# Redesigning a minibinder against a TfoX domain

The target was a bacterial TfoX N-terminal domain protein.

Target sequence: MASTREYMEFVAGQLSGAGAITYRKLFGEYGLYCDGKFFGTVEGNQLYLKVTEAGRRLLPDAEIASPHEGSNLLTVEEVEDREFLAKLVRATCGELPAPKPKKPKASKPKKAEKEPNHKGEDLWKKT

Starting binder: EEFEFYDEFARLIMISFMYILRNGGVEEGEEFLNRYKNYGDEEHIEILEVLEEYYREYVRERQ

Predicted complex (target, then binder):
């Protein structure tokens, strides 16, 4: 389903001890960033984190869900313990790569240029 | 690294669309696009245009 701005703002407040929390809305759901690093989402008014070793240790019973088809995200049901959430988000971000520079606006996806050969070898031979 | 230069959240949505299309076919892909056409911000529209182009190529390759 979609997420409400009210819920997103509540969650952002609960996470604020981790760093500078920002978010981006796309298609009714939210991506979450801490100091510019993407670490999770709010989808269907539910907080999800990228799966990390620290996250699994801190939330050993949390479900791994796929709010986006094909994804695996750690479900965070408890969002009222700000101190724990700050610890969780900081530990999660510590295992994630630094954010890449954003390009202006750019390149459109090309057809698989290099790694297309899972079953595509015969197609290019016919030309 | 498809969509490498897009924001990571946008990339997750785009990759999810490709997954839906490959596993659910043309009908599920079309439903996804129709559901999201009503969101109105400028960046959303650009992303949707990219997905629509990918969808059209997918359909063409199966004709």
């Amino acid at each position: 389903m979609a997420s409400t701005r009210e819920y997103m703002e509540f969650v952002a407040g609960q996470l604020s001890g981790a760093g500078a929390i920002t978010y981006r809305k796309l298609f009714g759901e939210y991506g979450l960033y801490c100091d510019g690093k993407f670490f999770g989402t709010v989808e269907g008014n539910q907080l999800y984190l990228k799966v990390t070793e620290a996250g699994r240790r801190l939330l050993p019973d949390a479900e791994i869900a796929s709010p986006h088809e094909g994804s695996n995200l750690l479900t965070v049901e408890e969002v009222e313990d700000r101190e724990f959430l700050a610890k969780l988000v900081r530990a999660t971000c510590g295992e994630l790569p630094a954010p890449k520079p954003k390009k202006p606006k750019a390149s459109k996806p090309k057809k698989a240029e290099k790694e297309p050969n899972h079953k595509g070898e015969d197609l290019w031979k016919k030309t | 690294e498809e969509f490498e230069f897009y924001d990571e959240f946008a990339r997750l949505i785009m990759i999810s669309f490709m997954y839906i299309l490959r596993n659910g076919g043309v009908e599920e892909g079309e439903e996804f696009l129709n559901r999201y056409k009503n969101y109105g911000d400028e960046e959303h529209i650009e992303i949707l245009e990219v997905l629509e182009e990918y969808y059209r190529e997918y359909v063409r390759e199966r004709q």

All structures and outcomes here came from comparing computed predictions, and none was measured.

## 1. Phe5 to Tyr, Glu57 to Asp

The binder's loop residue Phe5 lay against target Lys103, and Glu57 in helix 3 against target Lys111. With these changes, predicted affinity was lost, and the starting sequence remained the working design. Tyr5 kept its contact, but Asp57, perhaps too short, no longer reached the target consistently.

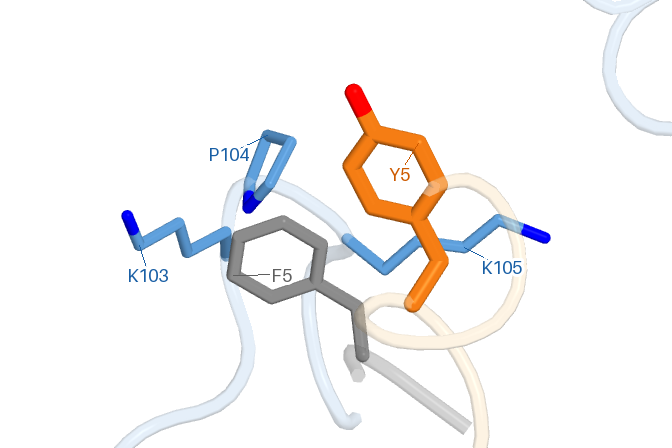
Phe5 to Tyr near target Lys103, with the old binder laid onto the new pose (old side chain gray, new orange, target residues blue). Throughout, dashed lines are the polar contacts of just the one model drawn; the discussion ignores those that don't recur across predictions.

## 2. Glu43 to Asp, Ile47 to Val

In helix 3, Glu43 formed a salt bridge with target Arg24, while Ile47 rested on target Leu26 and Phe27. Shortening both yielded a binder expected to grip about as firmly as the working design, and it was not kept. Asp43 traded the bridge for a backbone hydrogen bond, and Val47 held the same partners, suggesting some tolerance here.

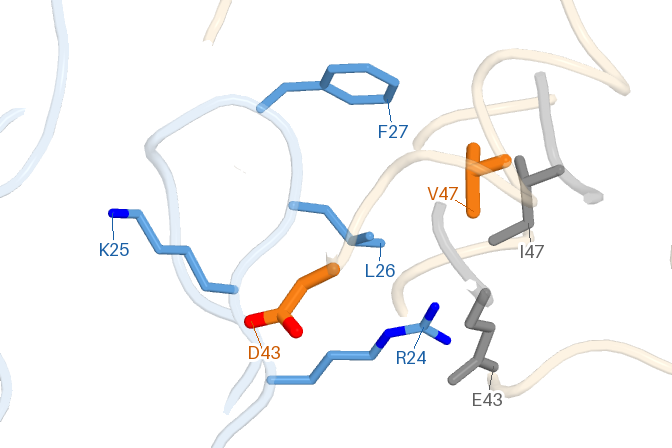
Glu43 to Asp and Ile47 to Val beside target Arg24, Leu26 and Phe27.

## 3. Tyr6 to Glu, Glu8 to Asp

Loop residue Tyr6 only grazed target Ser107, whereas Glu8 in helix 1 leaned on target Phe38 and paired with target Lys50. The changes weakened predicted binding and were dropped. The mutant could not be placed reliably on the target, so contacts offered no explanation.

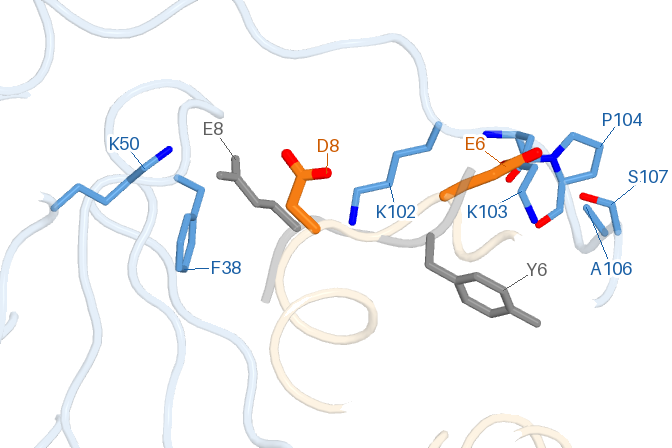
Tyr6 to Glu and Glu8 to Asp, laid onto the earlier pose, near target Phe38, Lys50 and Ser107.

## 4. Tyr39 to Ala

Tyr39 in helix 2 covered target Phe27 and Gly28. According to the prediction, the alanine mutant bound much like the working design, which stayed in place. Ala39 made no lasting contact, so the ring probably contributed little.

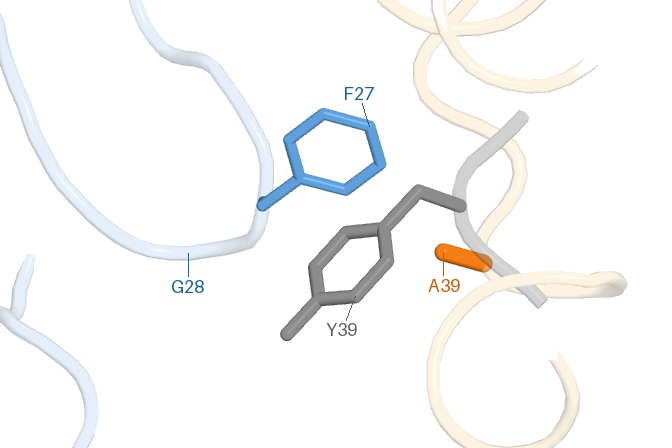
Tyr39 to Ala beside target Phe27 and Gly28.

## 5. Glu28 to Arg, Phe32 to Val

Neither of these helix 2 residues had engaged the target consistently. As a result of the changes, a great deal of predicted affinity was gained, and this became the working design.

Arg28 formed a salt bridge with target Glu69, while Val32 stayed off the interface. The binder also moved, bringing Leu51 onto target Phe27 and breaking the bridge between Glu43 and target Arg24. Replacing a negative charge with a positive one near a target carboxylate seemed the likeliest reason, although neither change was tested alone.

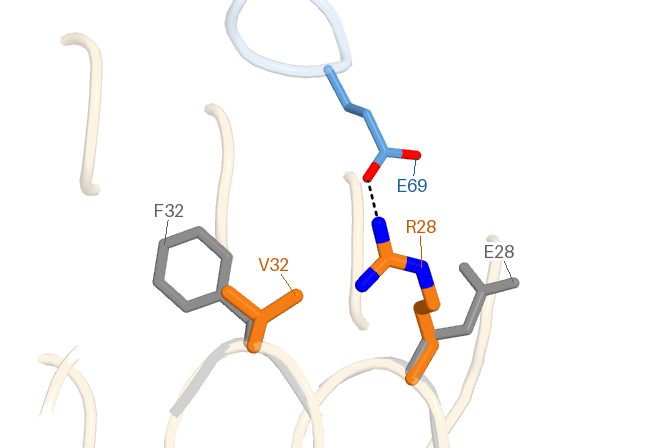
Glu28 to Arg and Phe32 to Val with target Glu69, the old binder laid onto the new pose.

## 6. Glu8 to Pro

Glu8, at the start of helix 1, still touched target Phe38 and bridged to target Lys50. Proline yielded a binder predicted to grip more firmly, and it was carried forward. Pro8 gave up the bridge but stayed on the aromatic ring. Proline fits well in a helix's first turn, so it may have stiffened this spot while offering a nonpolar surface.

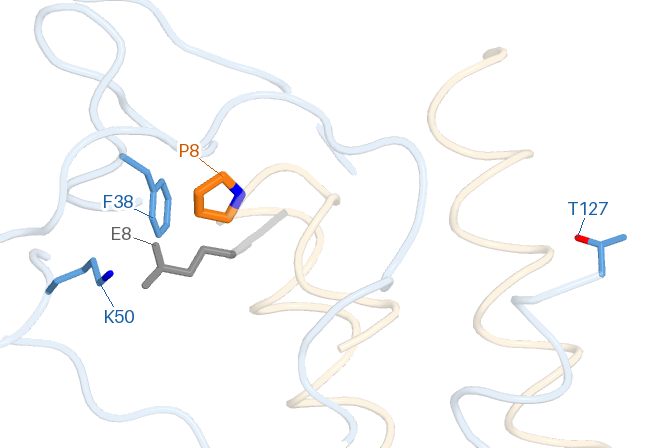
Glu8 to Pro near target Phe38 and Lys50.

## 7. Glu1 to His, Leu12 to Phe

Terminal Glu1 had no regular partner, and Leu12 in helix 1 sat against target Phe38 and His68. Together the changes greatly weakened modelled binding and were discarded. Phe12 reached further, to target Ser71 and Leu73, but binder Ile13 and Ser16 lost their packing against target His68. The larger ring may have pushed its neighbours out of position.

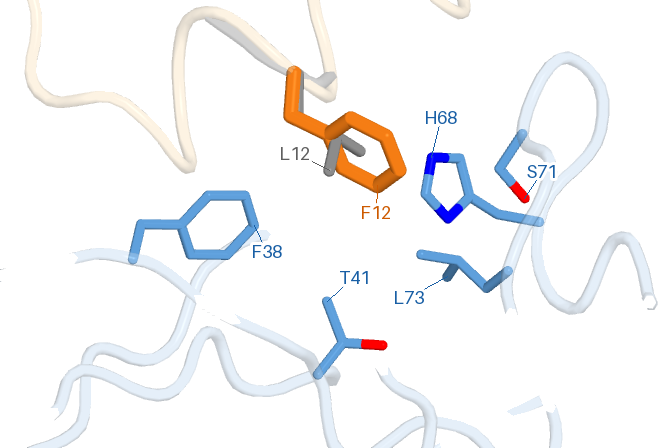
Leu12 to Phe among target Phe38, His68, Ser71 and Leu73, the old binder laid onto the new pose.

## 8. Glu1 to His

This time Glu1, free of any persistent target contact, was changed alone. The mutant was predicted to bind essentially no differently from the working design and was not adopted. His1 found no partner either, which pointed to Phe12 as the previous mutant's problem.

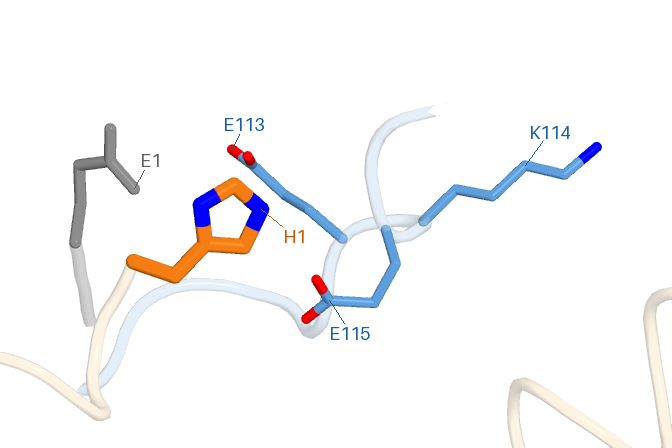
Glu1 to His with target Glu113, Lys114 and Glu115, the old binder laid onto the new pose.

## 9. Phe9 to Tyr, Leu12 to Phe

Phe9 in helix 1 nestled against the target's strands at Leu26, Glu29, Tyr30, Gly31, Phe38 and Thr41, while Leu12 met target Phe38 and His68. Changing both cost predicted affinity, so neither was kept. Tyr9 retained those partners except Glu29. Phe12 again extended to target Ser71 and Leu73, and binder Ser16 lost its hydrogen bond to the backbone of target Glu69, consistent with crowding.

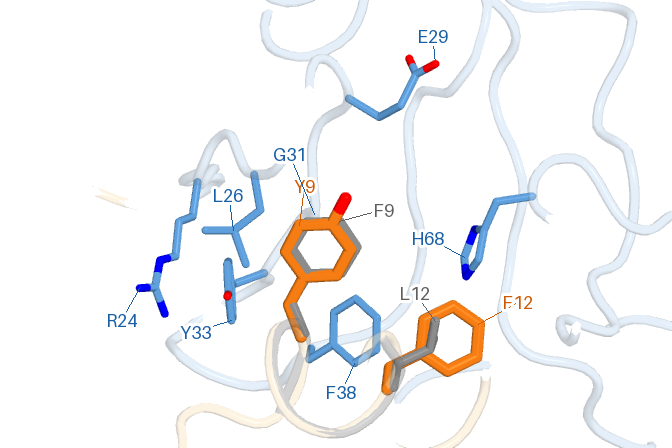
Phe9 to Tyr and Leu12 to Phe near target Leu26, Phe38 and His68, the old binder laid onto the new pose.

## 10. Glu4 to Arg, Pro8 to Ile

Loop residue Glu4 formed a salt bridge with target Lys100, and Pro8 rested on target Phe38. The changes gave a binder expected to hold less firmly, and it was set aside. Arg4 lost the bridge, Ile8 kept the ring contact, and binder Leu12 slipped off target His68. Either the charge reversal near a lysine or the loss of proline's rigidity could have been responsible.

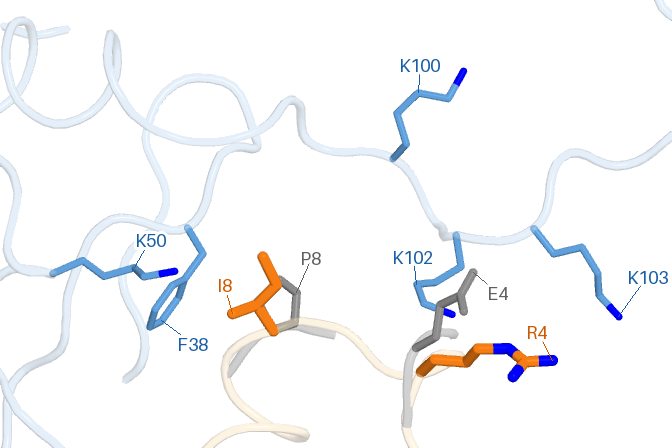
Glu4 to Arg and Pro8 to Ile near target Phe38 and Lys100.

## 11. Leu12 to Phe

Leu12, seated against target Phe38 and His68, was now changed alone. Phenylalanine sharply weakened predicted binding, so leucine stayed.

Phe12 once more added target Ser71 and Leu73. Meanwhile, binder Ile13 left target Leu26, and Ser16 exchanged its hydrogen bond to the target's Glu69 backbone for one to target His68. This change alone was enough to do the damage, probably because the extra bulk shifted helix 1 and cost more than the new contacts repaid.

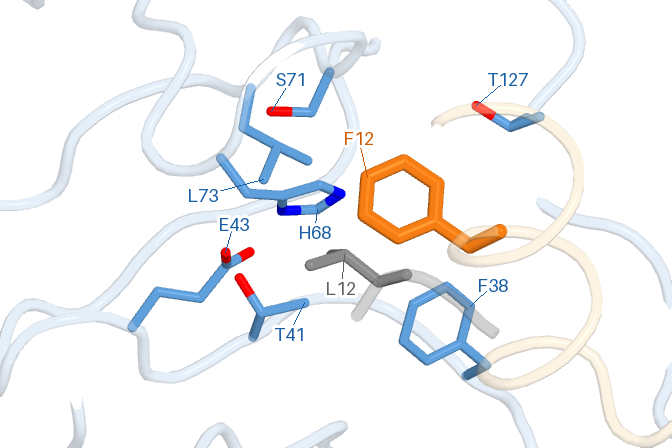
Leu12 to Phe among target Phe38, His68, Ser71 and Leu73.

## 12. Phe9 to Asn

Phe9 spread across the target's strands, including Leu26, Tyr30 and Phe38. According to the prediction, the asparagine mutant bound far worse than the working design, and it was rejected. No trustworthy arrangement of the complex emerged. A small polar amide presumably could not replace a ring on this largely hydrophobic patch.

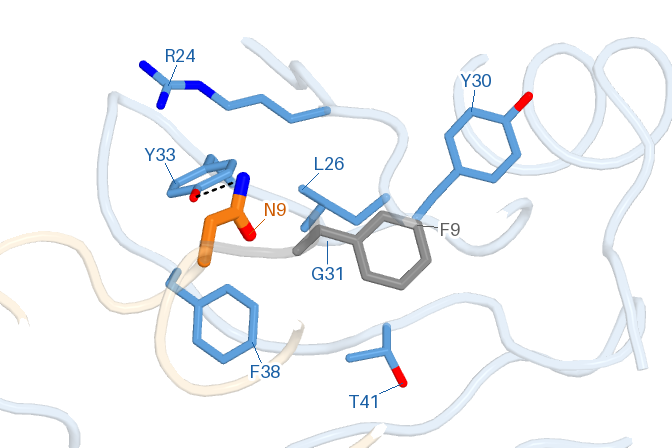
Phe9 to Asn with target Leu26, Tyr30, Phe38 and Thr41.

## 13. Tyr36 to Gln, Glu43 to His

Tyr36 in helix 2 lay against target Phe27, while binder Glu43 now only brushed target Arg24 and Leu26. With these changes, much predicted affinity was lost, and the working design stood. Both new residues kept the same partners, so the contacts did not explain the drop. One possibility was that glutamine made a poor substitute for an aromatic ring beside target Phe27.

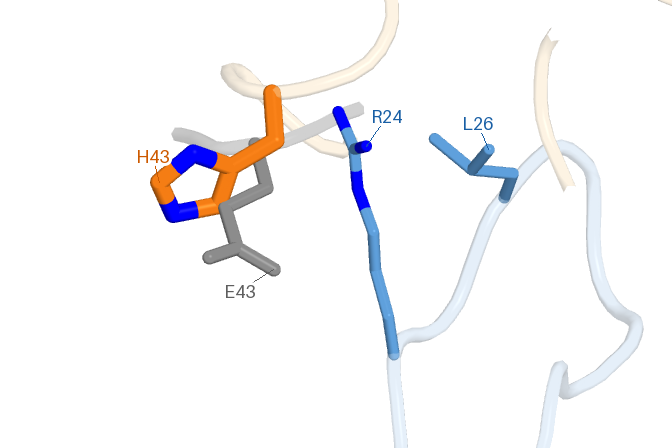
Glu43 to His near target Arg24 and Leu26.

## 14. Phe5 to Ile, Leu12 to Phe

Phe5 touched target Lys103, and Leu12 adjoined target Phe38 and His68. Replacing them yielded a binder modelled to grip far less firmly, and it was not retained. Ile5 lost its contact, and Phe12 came with the familiar rearrangement around binder Ser16. Since Phe12 alone had been so costly, the effect of Ile5 could not be judged.

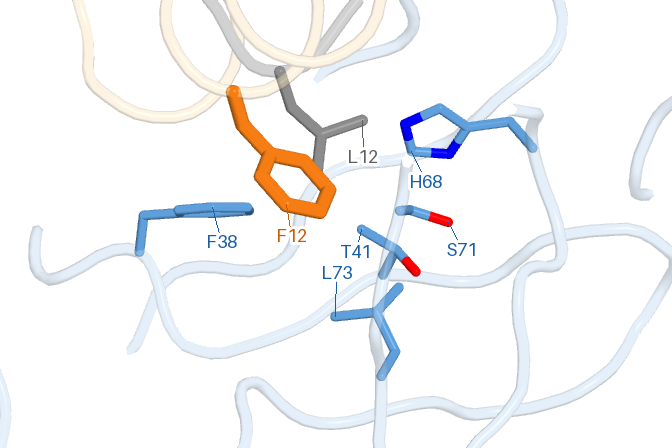
Leu12 to Phe beside target Phe38, Thr41, His68, Ser71 and Leu73.

## 15. Phe9 to Tyr, His44 to Ser

Phe9 occupied its patch on the target's strands, and His44 in helix 3 leaned on target Phe27. The pair strengthened predicted binding and entered the working design.

Tyr9 kept most of the patch, releasing target Glu29 and picking up target His68. Ser44 still touched target Phe27 and now hydrogen-bonded to its backbone, which a small hydroxyl side chain may approach more easily. Tyr9 might also have softened the Phe12 penalty in mutant 9, but neither change was tried alone.

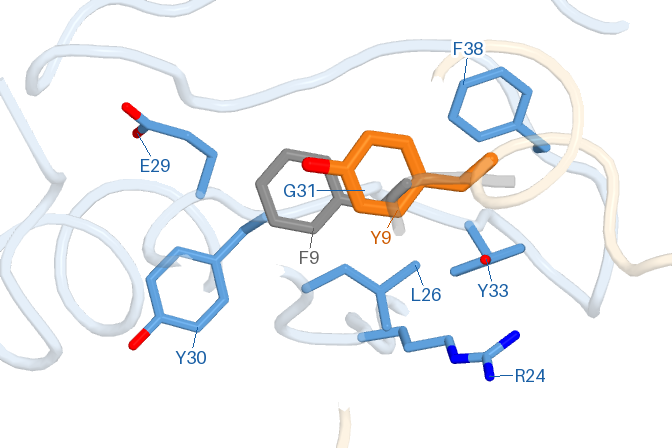
Phe9 to Tyr among target Leu26, Glu29, Tyr30 and Phe38.

## 16. Ser16 to Asp, Tyr36 to Gln

Ser16 in helix 1 touched target His68 and hydrogen-bonded to the backbone of target Glu69, while Tyr36 met target Phe27. The mutant was predicted to bind far worse and was dropped.

Asp16 hydrogen-bonded to target His68 instead and contacted target Gly70 and Ser71. Binder Leu12 and Ile13 came off that histidine, and Tyr19 left target Glu69. A carboxylate probably sat poorly beside this acidic residue. However, Gln36, though still on target Phe27, had also featured in mutant 13's large loss and may have shared the blame.

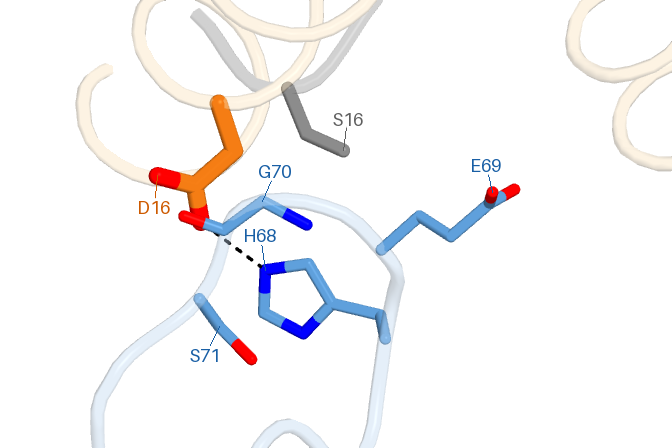
Ser16 to Asp beside target His68, Glu69, Gly70 and Ser71.

## The resulting design

Mutant 15 was the best overall, with far stronger predicted binding than the start and a confidently modelled interface. It carried Glu8 to Pro, Phe9 to Tyr, Glu28 to Arg, Phe32 to Val and His44 to Ser.

Final sequence: EEFEFYDPYARLIMISFMYILRNGGVERGEEVLNRYKNYGDEESIEILEVLEEYYREYVRERQ

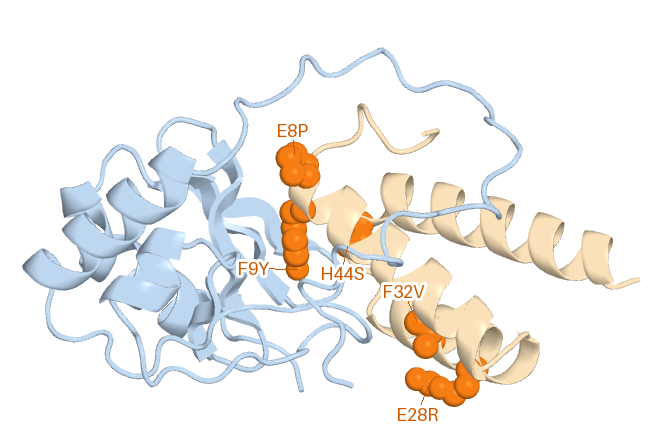
The final complex, with the target pale blue, the binder pale orange and side chains that differ from the start as orange spheres.

## What this target wants

The predictions favored an interface built on binder helix 1. That meant proline at 8 against target Phe38, an aromatic ring at 9 on the target's strands, and leucine at 12 beside target His68. A small, neutral hydrogen-bonding residue at 16 appeared to suit the backbone of target Glu69.

Around this core, the favored design enclosed target Phe27 with Ile13, Tyr36, Ile47, Leu48 and Leu51, and reached its backbone with Ser44. It also matched charges, pairing Arg28 (introduced with Val32) with target Glu69, Glu4 with target Lys100, and Asp7 with target Arg24. Binder positions 1 and 39 tolerated the changes tried.

The predictions argued most clearly against phenylalanine's bulk at 12 and a small polar residue at 9. Aspartate at 16, glutamine at 36 and arginine at 4 also looked worth avoiding, although each was seen only alongside another change.